Substitutions at the Interface of a Nanobody and a DUF2693 Domain-Containing Protein

A helical glutamate, lying beside hydrophobic side chains, distinguished the modelled site on the target, a DUF2693 domain-containing protein. All structures and binding effects described here were predicted from computer-generated interfaces, not measured.

Target sequence: MAIENRNQLSEIMNLAWQMVKRNGYTMSEALKVAWTNIKLLALLQKKIVEFYFKKTDGTLRQAFGTLKEGLIGEVKGTGRNLNDNLQVYWDTEKEEYRCFKKCNLVRFSK

Starting nanobody sequence: QWQLVESGGGLVQAGGSLRLSCTASGILLLNRSMGWYRQTAGNEREWVAAISYFGSTNYADSVKGRFTISRDNAKNTVYLQMNSLKPEDTAVYYCAASKGVFISRGHNMDYWGQGTPVTVSS

Computed backbone of the complex, before any changes:
């Protein structure tokens, strides 16, 4: 039990540290964003979630997305080379897969 | 209507290598904790390897240094590279996926494949 909790903390810390190194966040800011991503992912598995992330121009993008089976579109190989810094979601308004950088996530509605 | 399909199993000599593949439809593997499990005749299914949402990996002691789990997001596929194979690696290999974020080593995975047999001859 305690060992598994340490492993979870280690994974969260690694995500936060990547944001510190790449995006110039303080460790406190990075931990908040990392934890927000983890909570969002859990909700995306269950339902359509309203969430917000920063675009390249600094403005906020509102999205309604999901990863719940039965609600997502066809998952064929797309040829896209996605990495662990990106969060993929099915955009229910656009009816397509989209992604955002995890470091740019701002908030979501439960 | 999701599906996980394993492939790449077969017969190989001890000391040889195989690469198993697990391709998904109806669910995305990128945003999931994935695992490989194996089952020998007369025994319970045992955990072999896992990859988390974060990309971190973990391995059963019996396969550390010989097996590598990886993910190809463009193909929605997870691999198990098996090197330096031993007769005791003979089993049916299953891929599994979880709704969880962290590495799971239990048998409570949410999605399972049908399995691919691997035989390692001495």
């Amino acid at each position: 039990m305690a060992i598994e909790n340490r492993n979870q903390l280690s994974e969260i810390m690694n995500l936060a540290w990547q944001m510190v190194k790449r995006n110039g966040y303080t460790m406190s800011e990075a931990l908040k964003v990392a934890w927000t991503n983890i909570k969002l992912l859990a909700l995306l598995q269950k339902k359509i979630v309203e969430f917000y992330f920063k675009k390249t121009d600094g403005t906020l993008r509102q999205a309604f997305g999901t990863l719940k089976e039965g609600l997502i579109g066809e998952v064929k190989g797309t040829g896209r080379n996605l990495n662990d810094n990106l969060q993929v979601y099915w955009d229910t308004e656009k009816e397509e897969y989209r992604c955002f950088k995890k470091c740019n996530l701002v908030r979501f509605s439960k | 209507q999701w599906q996980l399909v394993e492939s790449g199993g077969g017969l190989v000599q001890a000391g040889g290598s195989l690469r198993l593949s697990c391709t998904a439809s109806g669910i995305l593997l990128l945003n999931r904790s994935m695992g490989w499990y194996r089952q020998t005749a007369g025994n319970e299914r045992e955990w072999v390897a896992a990859i988390s949402y974060f990309g971190s990996t973990n391995y059963a002691d019996s396969v550390k240094g010989r097996f590598t789990i990886s993910r190809d997001n463009a193909k929605n596929t997870v691999y198990l590279q098996m090197n330096s194979l031993k007769p005791e690696d003979t089993a049916v290999y299953y891929c599994a996926a979880s709704k969880g974020v962290f590495i799971s080593r239990g048998h409570n995975m949410d999605y399972w494949g049908q399995g691919t047999p691997v035989t390692v001859s001495s």

This glutamate, target E11, accepted hydrogen bonds from binder S52 and S56. Numbering was sequential along each chain and followed no antibody scheme. Every substitution was made in the binder, and each variant was compared with its parent sequence, the best design at that point.

1. L28Y and F54K replaced a CDR1 leucine lying against target V75, V88 and Y97, and a CDR2 phenylalanine against target E11, L15 and I38. The variant was predicted to lose much of its affinity. It could not be placed reliably, and either added bulk or added charge might have disturbed the packing.

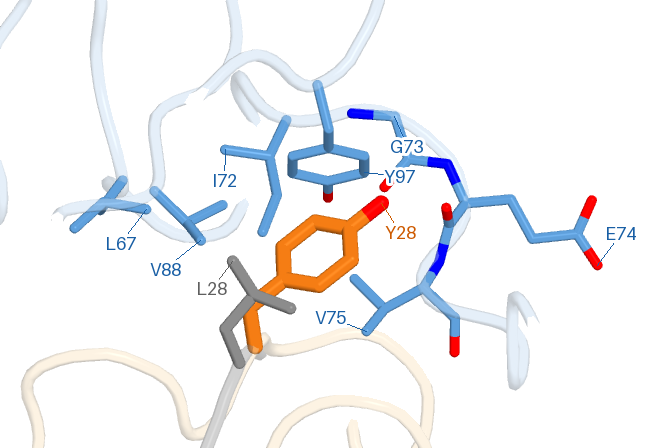
L28Y overlaid on the parent pose near target V75, V88 and Y97, with the old side chain gray, the new orange and target residues blue. Here and below, any dashes link polar atoms that lie close in one sampled model; the discussion ignores those that don't recur across predictions.

2. R32Y, which replaced a CDR1 arginine hydrogen-bonded to target Q45, was combined with F54K. Together they were a large setback for predicted binding. No dependable pose emerged; the recurrence of F54K cast suspicion on the lysine without isolating it.

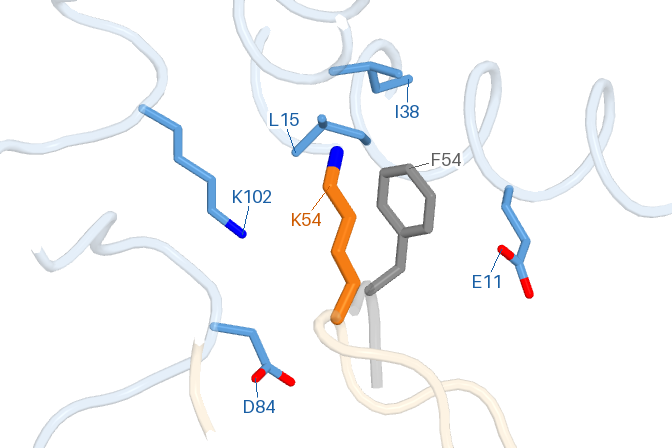
F54K overlaid on the parent pose near target E11, L15 and I38.

3. Y53M replaced a CDR2 tyrosine that rested on target L41 and K102 and hydrogen-bonded to Q87 and K102. Under this substitution, the modelled interface became weaker. Its geometry was uncertain, but methionine presumably could reproduce neither the ring's packing nor the hydroxyl's bonding.

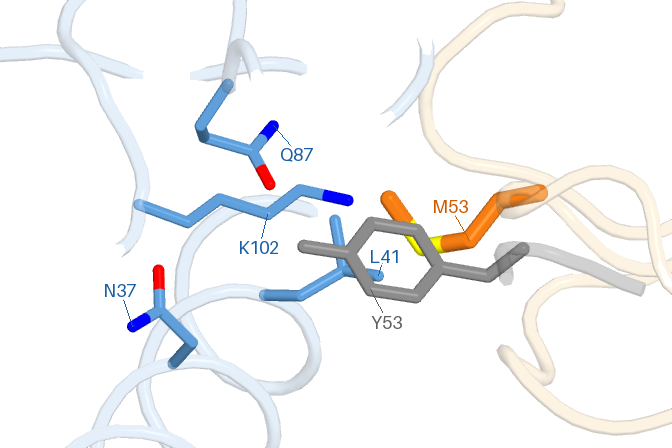
Y53M overlaid on the parent pose near target L41, Q87 and K102.

4. L30Y and S56T altered a CDR1 contact with target L82 and V88 and a CDR2 hydrogen-bond donor to target E11. Versus the parent sequence, the variant was predicted to bind about equally well, and it was not retained. Y30 added packing on target L86 and bonds to the N83 and L86 backbone, while T56 kept its bond and also leaned on E11. Loss of the bond between binder N31 and target Q87 may have offset these additions.

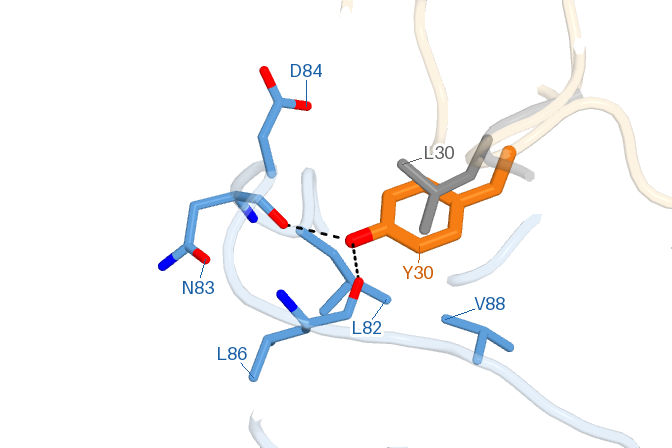
L30Y beside target L82, N83, L86 and V88.

5. Y53L and F54P removed the adjacent CDR2 rings, which covered target L41 and K102, and E11, L15 and I38, respectively. The variant lost predicted affinity. Its placement was unresolved, although smaller aliphatic residues plausibly filled this surface less well.

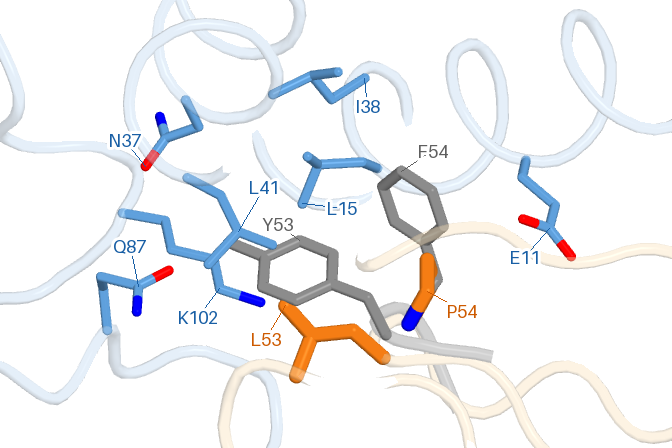
Y53L and F54P overlaid on the parent pose near target L15, I38, L41 and Q87.

6. N31Q lengthened the CDR1 amide bonded to target Q87, while R105P replaced a CDR3 arginine that grazed target E4. The pair was roughly neutral for computed binding and was set aside. Q31 preserved the bond, suggesting that either amide served, and P105 made no persistent contact. Binder L30 and Y53 lost their packing on target V88 and K102, respectively.

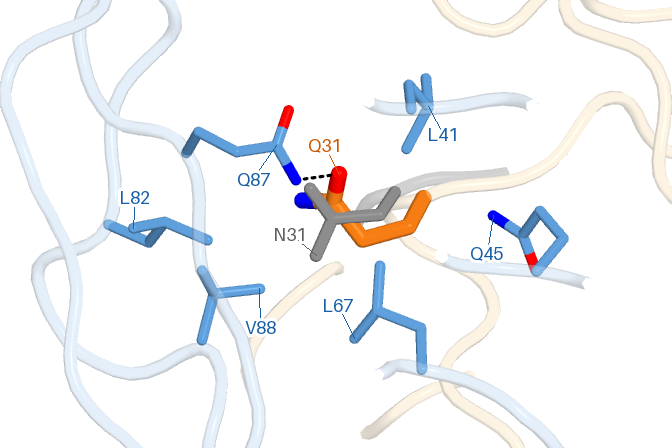
N31Q beside target Q45, L67 and Q87.

7. Y53F removed the hydroxyl from the tyrosine bonded to target Q87 and K102, and F102R replaced a CDR3 ring seated on target Q8, E11 and I12. The interface was predicted to become far weaker. No trustworthy pose was obtained; lost hydrogen bonds and charge beside target I12 were both possible causes.

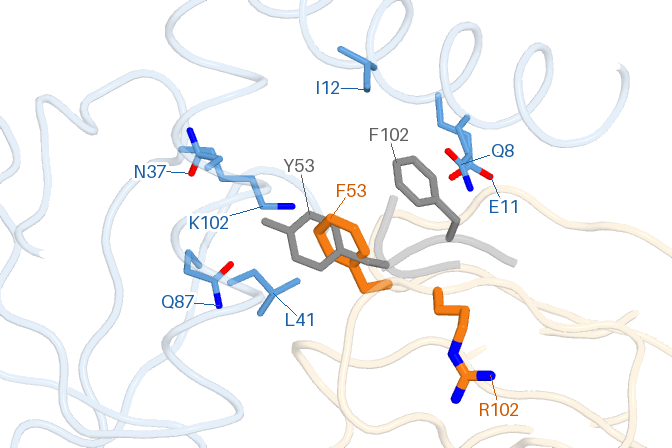
Y53F and F102R overlaid on the parent pose near target Q8, I12, Q87 and K102.

8. V101I enlarged a CDR3 valine nestled against target I38 and L41. Relative to the parent sequence, it was expected to bind worse. The new contacts were uncertain, but the result suggested little room for an extra carbon.

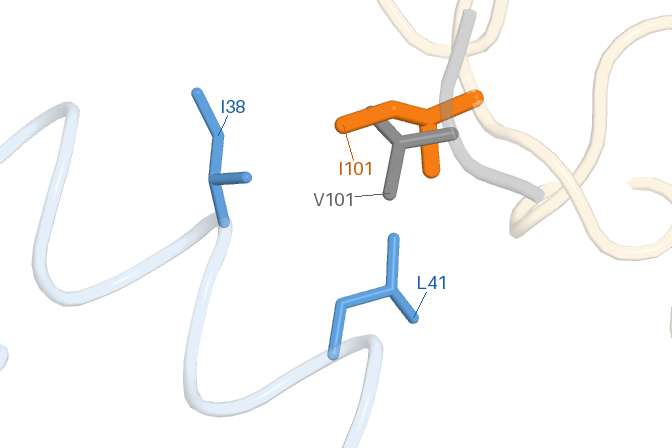
V101I beside target I38 and L41.

9. I27F changed a CDR1 residue that only brushed target E69, I72 and V75, while F54P removed the ring from target E11, L15 and I38. The variant lost affinity in the prediction. Without a reliable pose, contacts could not apportion the loss.

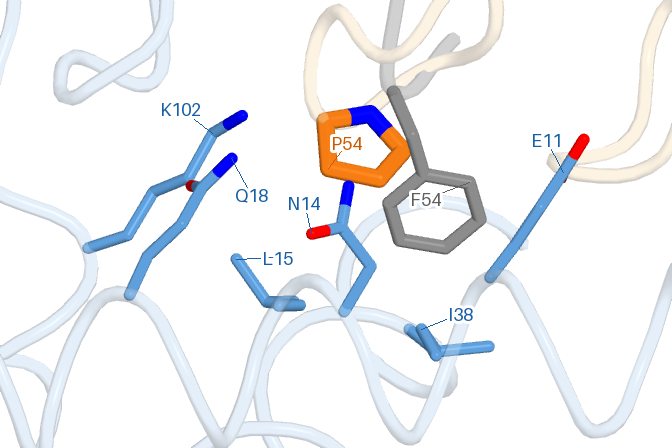
F54P beside target E11, L15 and I38.

10. N31V exchanged the CDR1 asparagine bonded to target Q87 for a small, branched hydrophobic residue. It was a large improvement for predicted binding, and the variant became the parent sequence. V31 packed against target L67, and its backbone hydrogen-bonded to target Q45. This nonpolar fit and new bond apparently outweighed the loss of the Q87 bond, of binder N73's bond to the target L82 backbone, and of some packing by binder L30 and Y53.

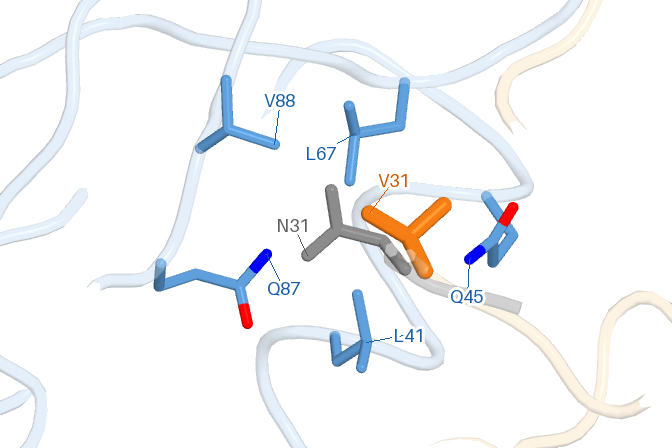
N31V beside target L41, Q45, L67 and Q87.

11. L28E and L30V replaced CDR1 leucines that now lay on target V75, T78 and Y97, and on L82, respectively. Under these substitutions, the computed interface became much weaker. The pose was indeterminate; a carboxylate on a largely nonpolar patch was probably costly, though shortening residue 30 might have contributed.

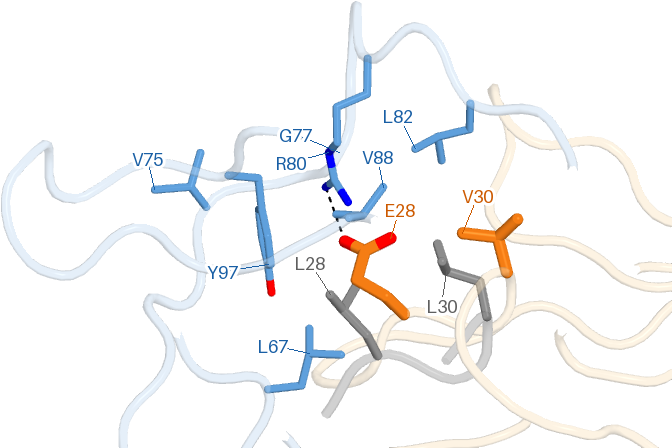
L28E and L30V beside target V75, L82, V88 and Y97.

12. Y53I and S56Y replaced the tyrosine engaging target L41, Q87 and K102 and the serine bonded to target E11. Versus the parent sequence, the variant was predicted to bind far worse. I53 still touched L41 and Y56 lay against target S10 and E11, but both positions lost their hydrogen bonds. A new salt bridge from binder K99 to target E69 seemingly could not compensate.

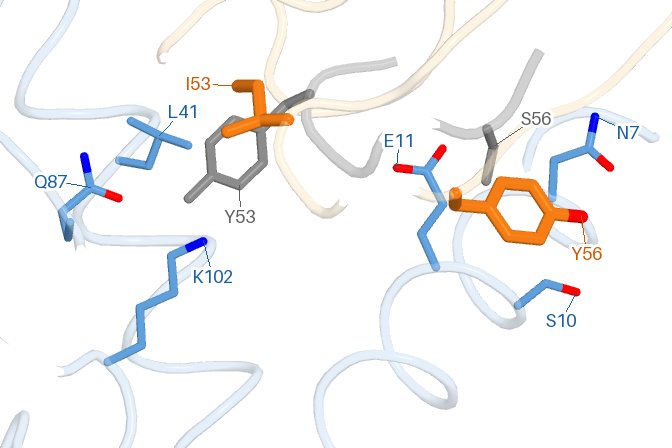
Y53I and S56Y beside target S10, E11, L41, Q87 and K102.

13. L29I altered a CDR1 residue without stable target contact, and N58D a CDR2 residue that skimmed target N7. The variant gained predicted affinity and became the parent sequence. Neither new residue held a lasting contact, and binder F102 ceased packing on target E11, so the contacts left the gain unexplained.

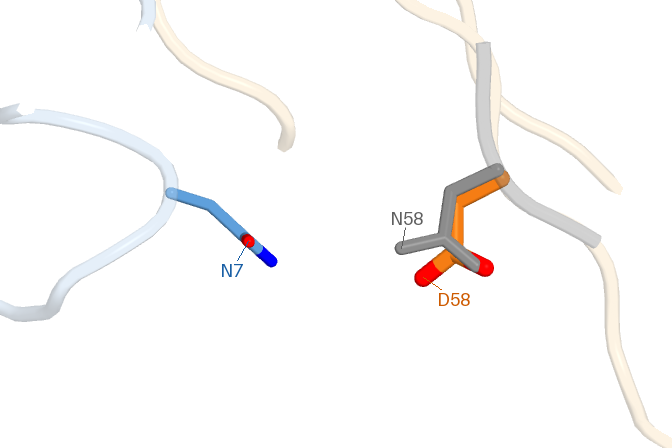
N58D beside target N7.

14. K99Q replaced a CDR3 lysine lying on target Q45 and close to target K68, while R105E reversed a charge that had no persistent partner. The pair improved modelled binding and was carried forward. Q99 only grazed target Q45, K46 and E69, and E105 remained unengaged, but binder Y53, A74 and F102 gained packing on target I38, R80 and E11, respectively. Reduced repulsion between positive charges was a plausible reason, although neither substitution was tested alone.

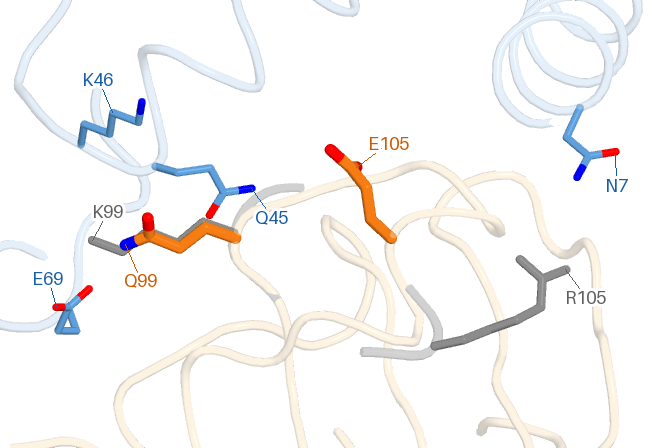
K99Q and R105E with target N7, Q45, K46 and E69.

15. F54P, now alone, replaced the ring resting on target E11, L15 and I38. The predicted interface became far weaker. Proline scarcely reached target E11 and D84, and binder L28 and A74 lost their packing on target Y97 and R80. The ring thus appeared to be an anchor, though proline may also have distorted the loop.

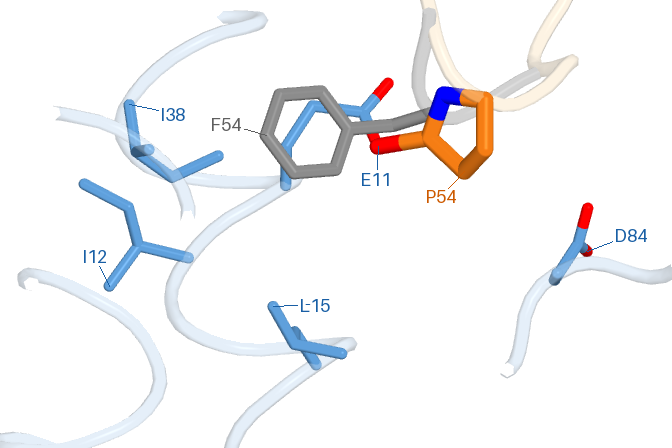
F54P beside target E11, L15, I38 and D84.

16. Y53F, at the tyrosine now touching target I38 and L41 and bonded to Q87 and K102, was paired with F54P. Compared with the parent sequence, the variant was expected to bind far worse. No secure pose emerged, and because F54P alone was so damaging, the hydroxyl's contribution remained unknown.

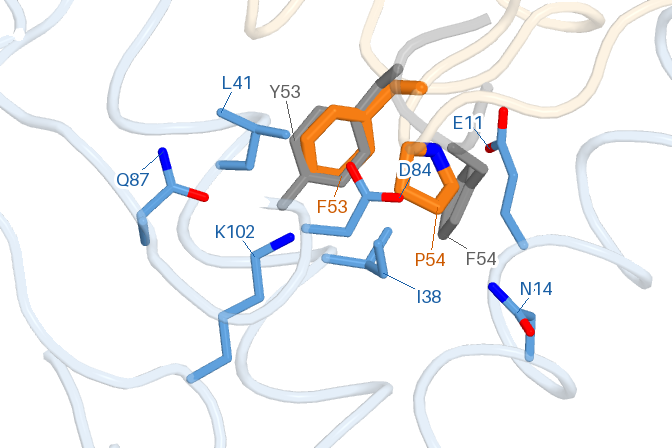
Y53F and F54P beside target E11, I38, L41, Q87 and K102.

The best design was variant 14, which carried L29I, N31V, N58D, K99Q and R105E. Its interface was modelled with confidence, and it was predicted to bind far better than the starting nanobody.

Final sequence: QWQLVESGGGLVQAGGSLRLSCTASGILILVRSMGWYRQTAGNEREWVAAISYFGSTDYADSVKGRFTISRDNAKNTVYLQMNSLKPEDTAVYYCAASQGVFISEGHNMDYWGQGTPVTVSS

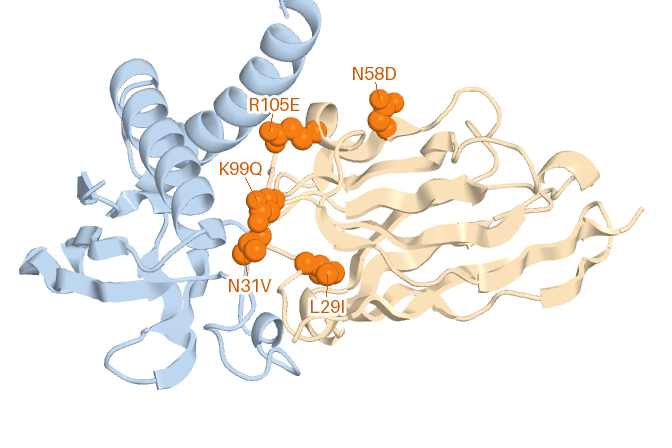
The final complex, with the target pale blue, the binder pale orange and side chains differing from the start as orange spheres.

Overall, the predictions favored hydrophobic packing supported by hydrogen bonds. In CDR1, they preferred valine to an amide at position 31, against target L41 and L67, and retained leucine at 28, against target V75 and Y97. In CDR2, they favored tyrosine at 53, reaching target Q87 and K102, and phenylalanine at 54, over target L15 and I38, with small hydroxyl residues at 52 and 56 bonding to target E11. In CDR3, they preferred valine to isoleucine at 101 and retained phenylalanine at 102, against target I12, W35 and I38. Less positive charge at the binder's periphery also accompanied predicted gains, though only in paired substitutions.

The predictions argued most directly against methionine at binder position 53, proline at 54 and extra bulk at 101. Charged residues at 28, 54 and 102 also appeared best avoided, although each was examined only alongside another change.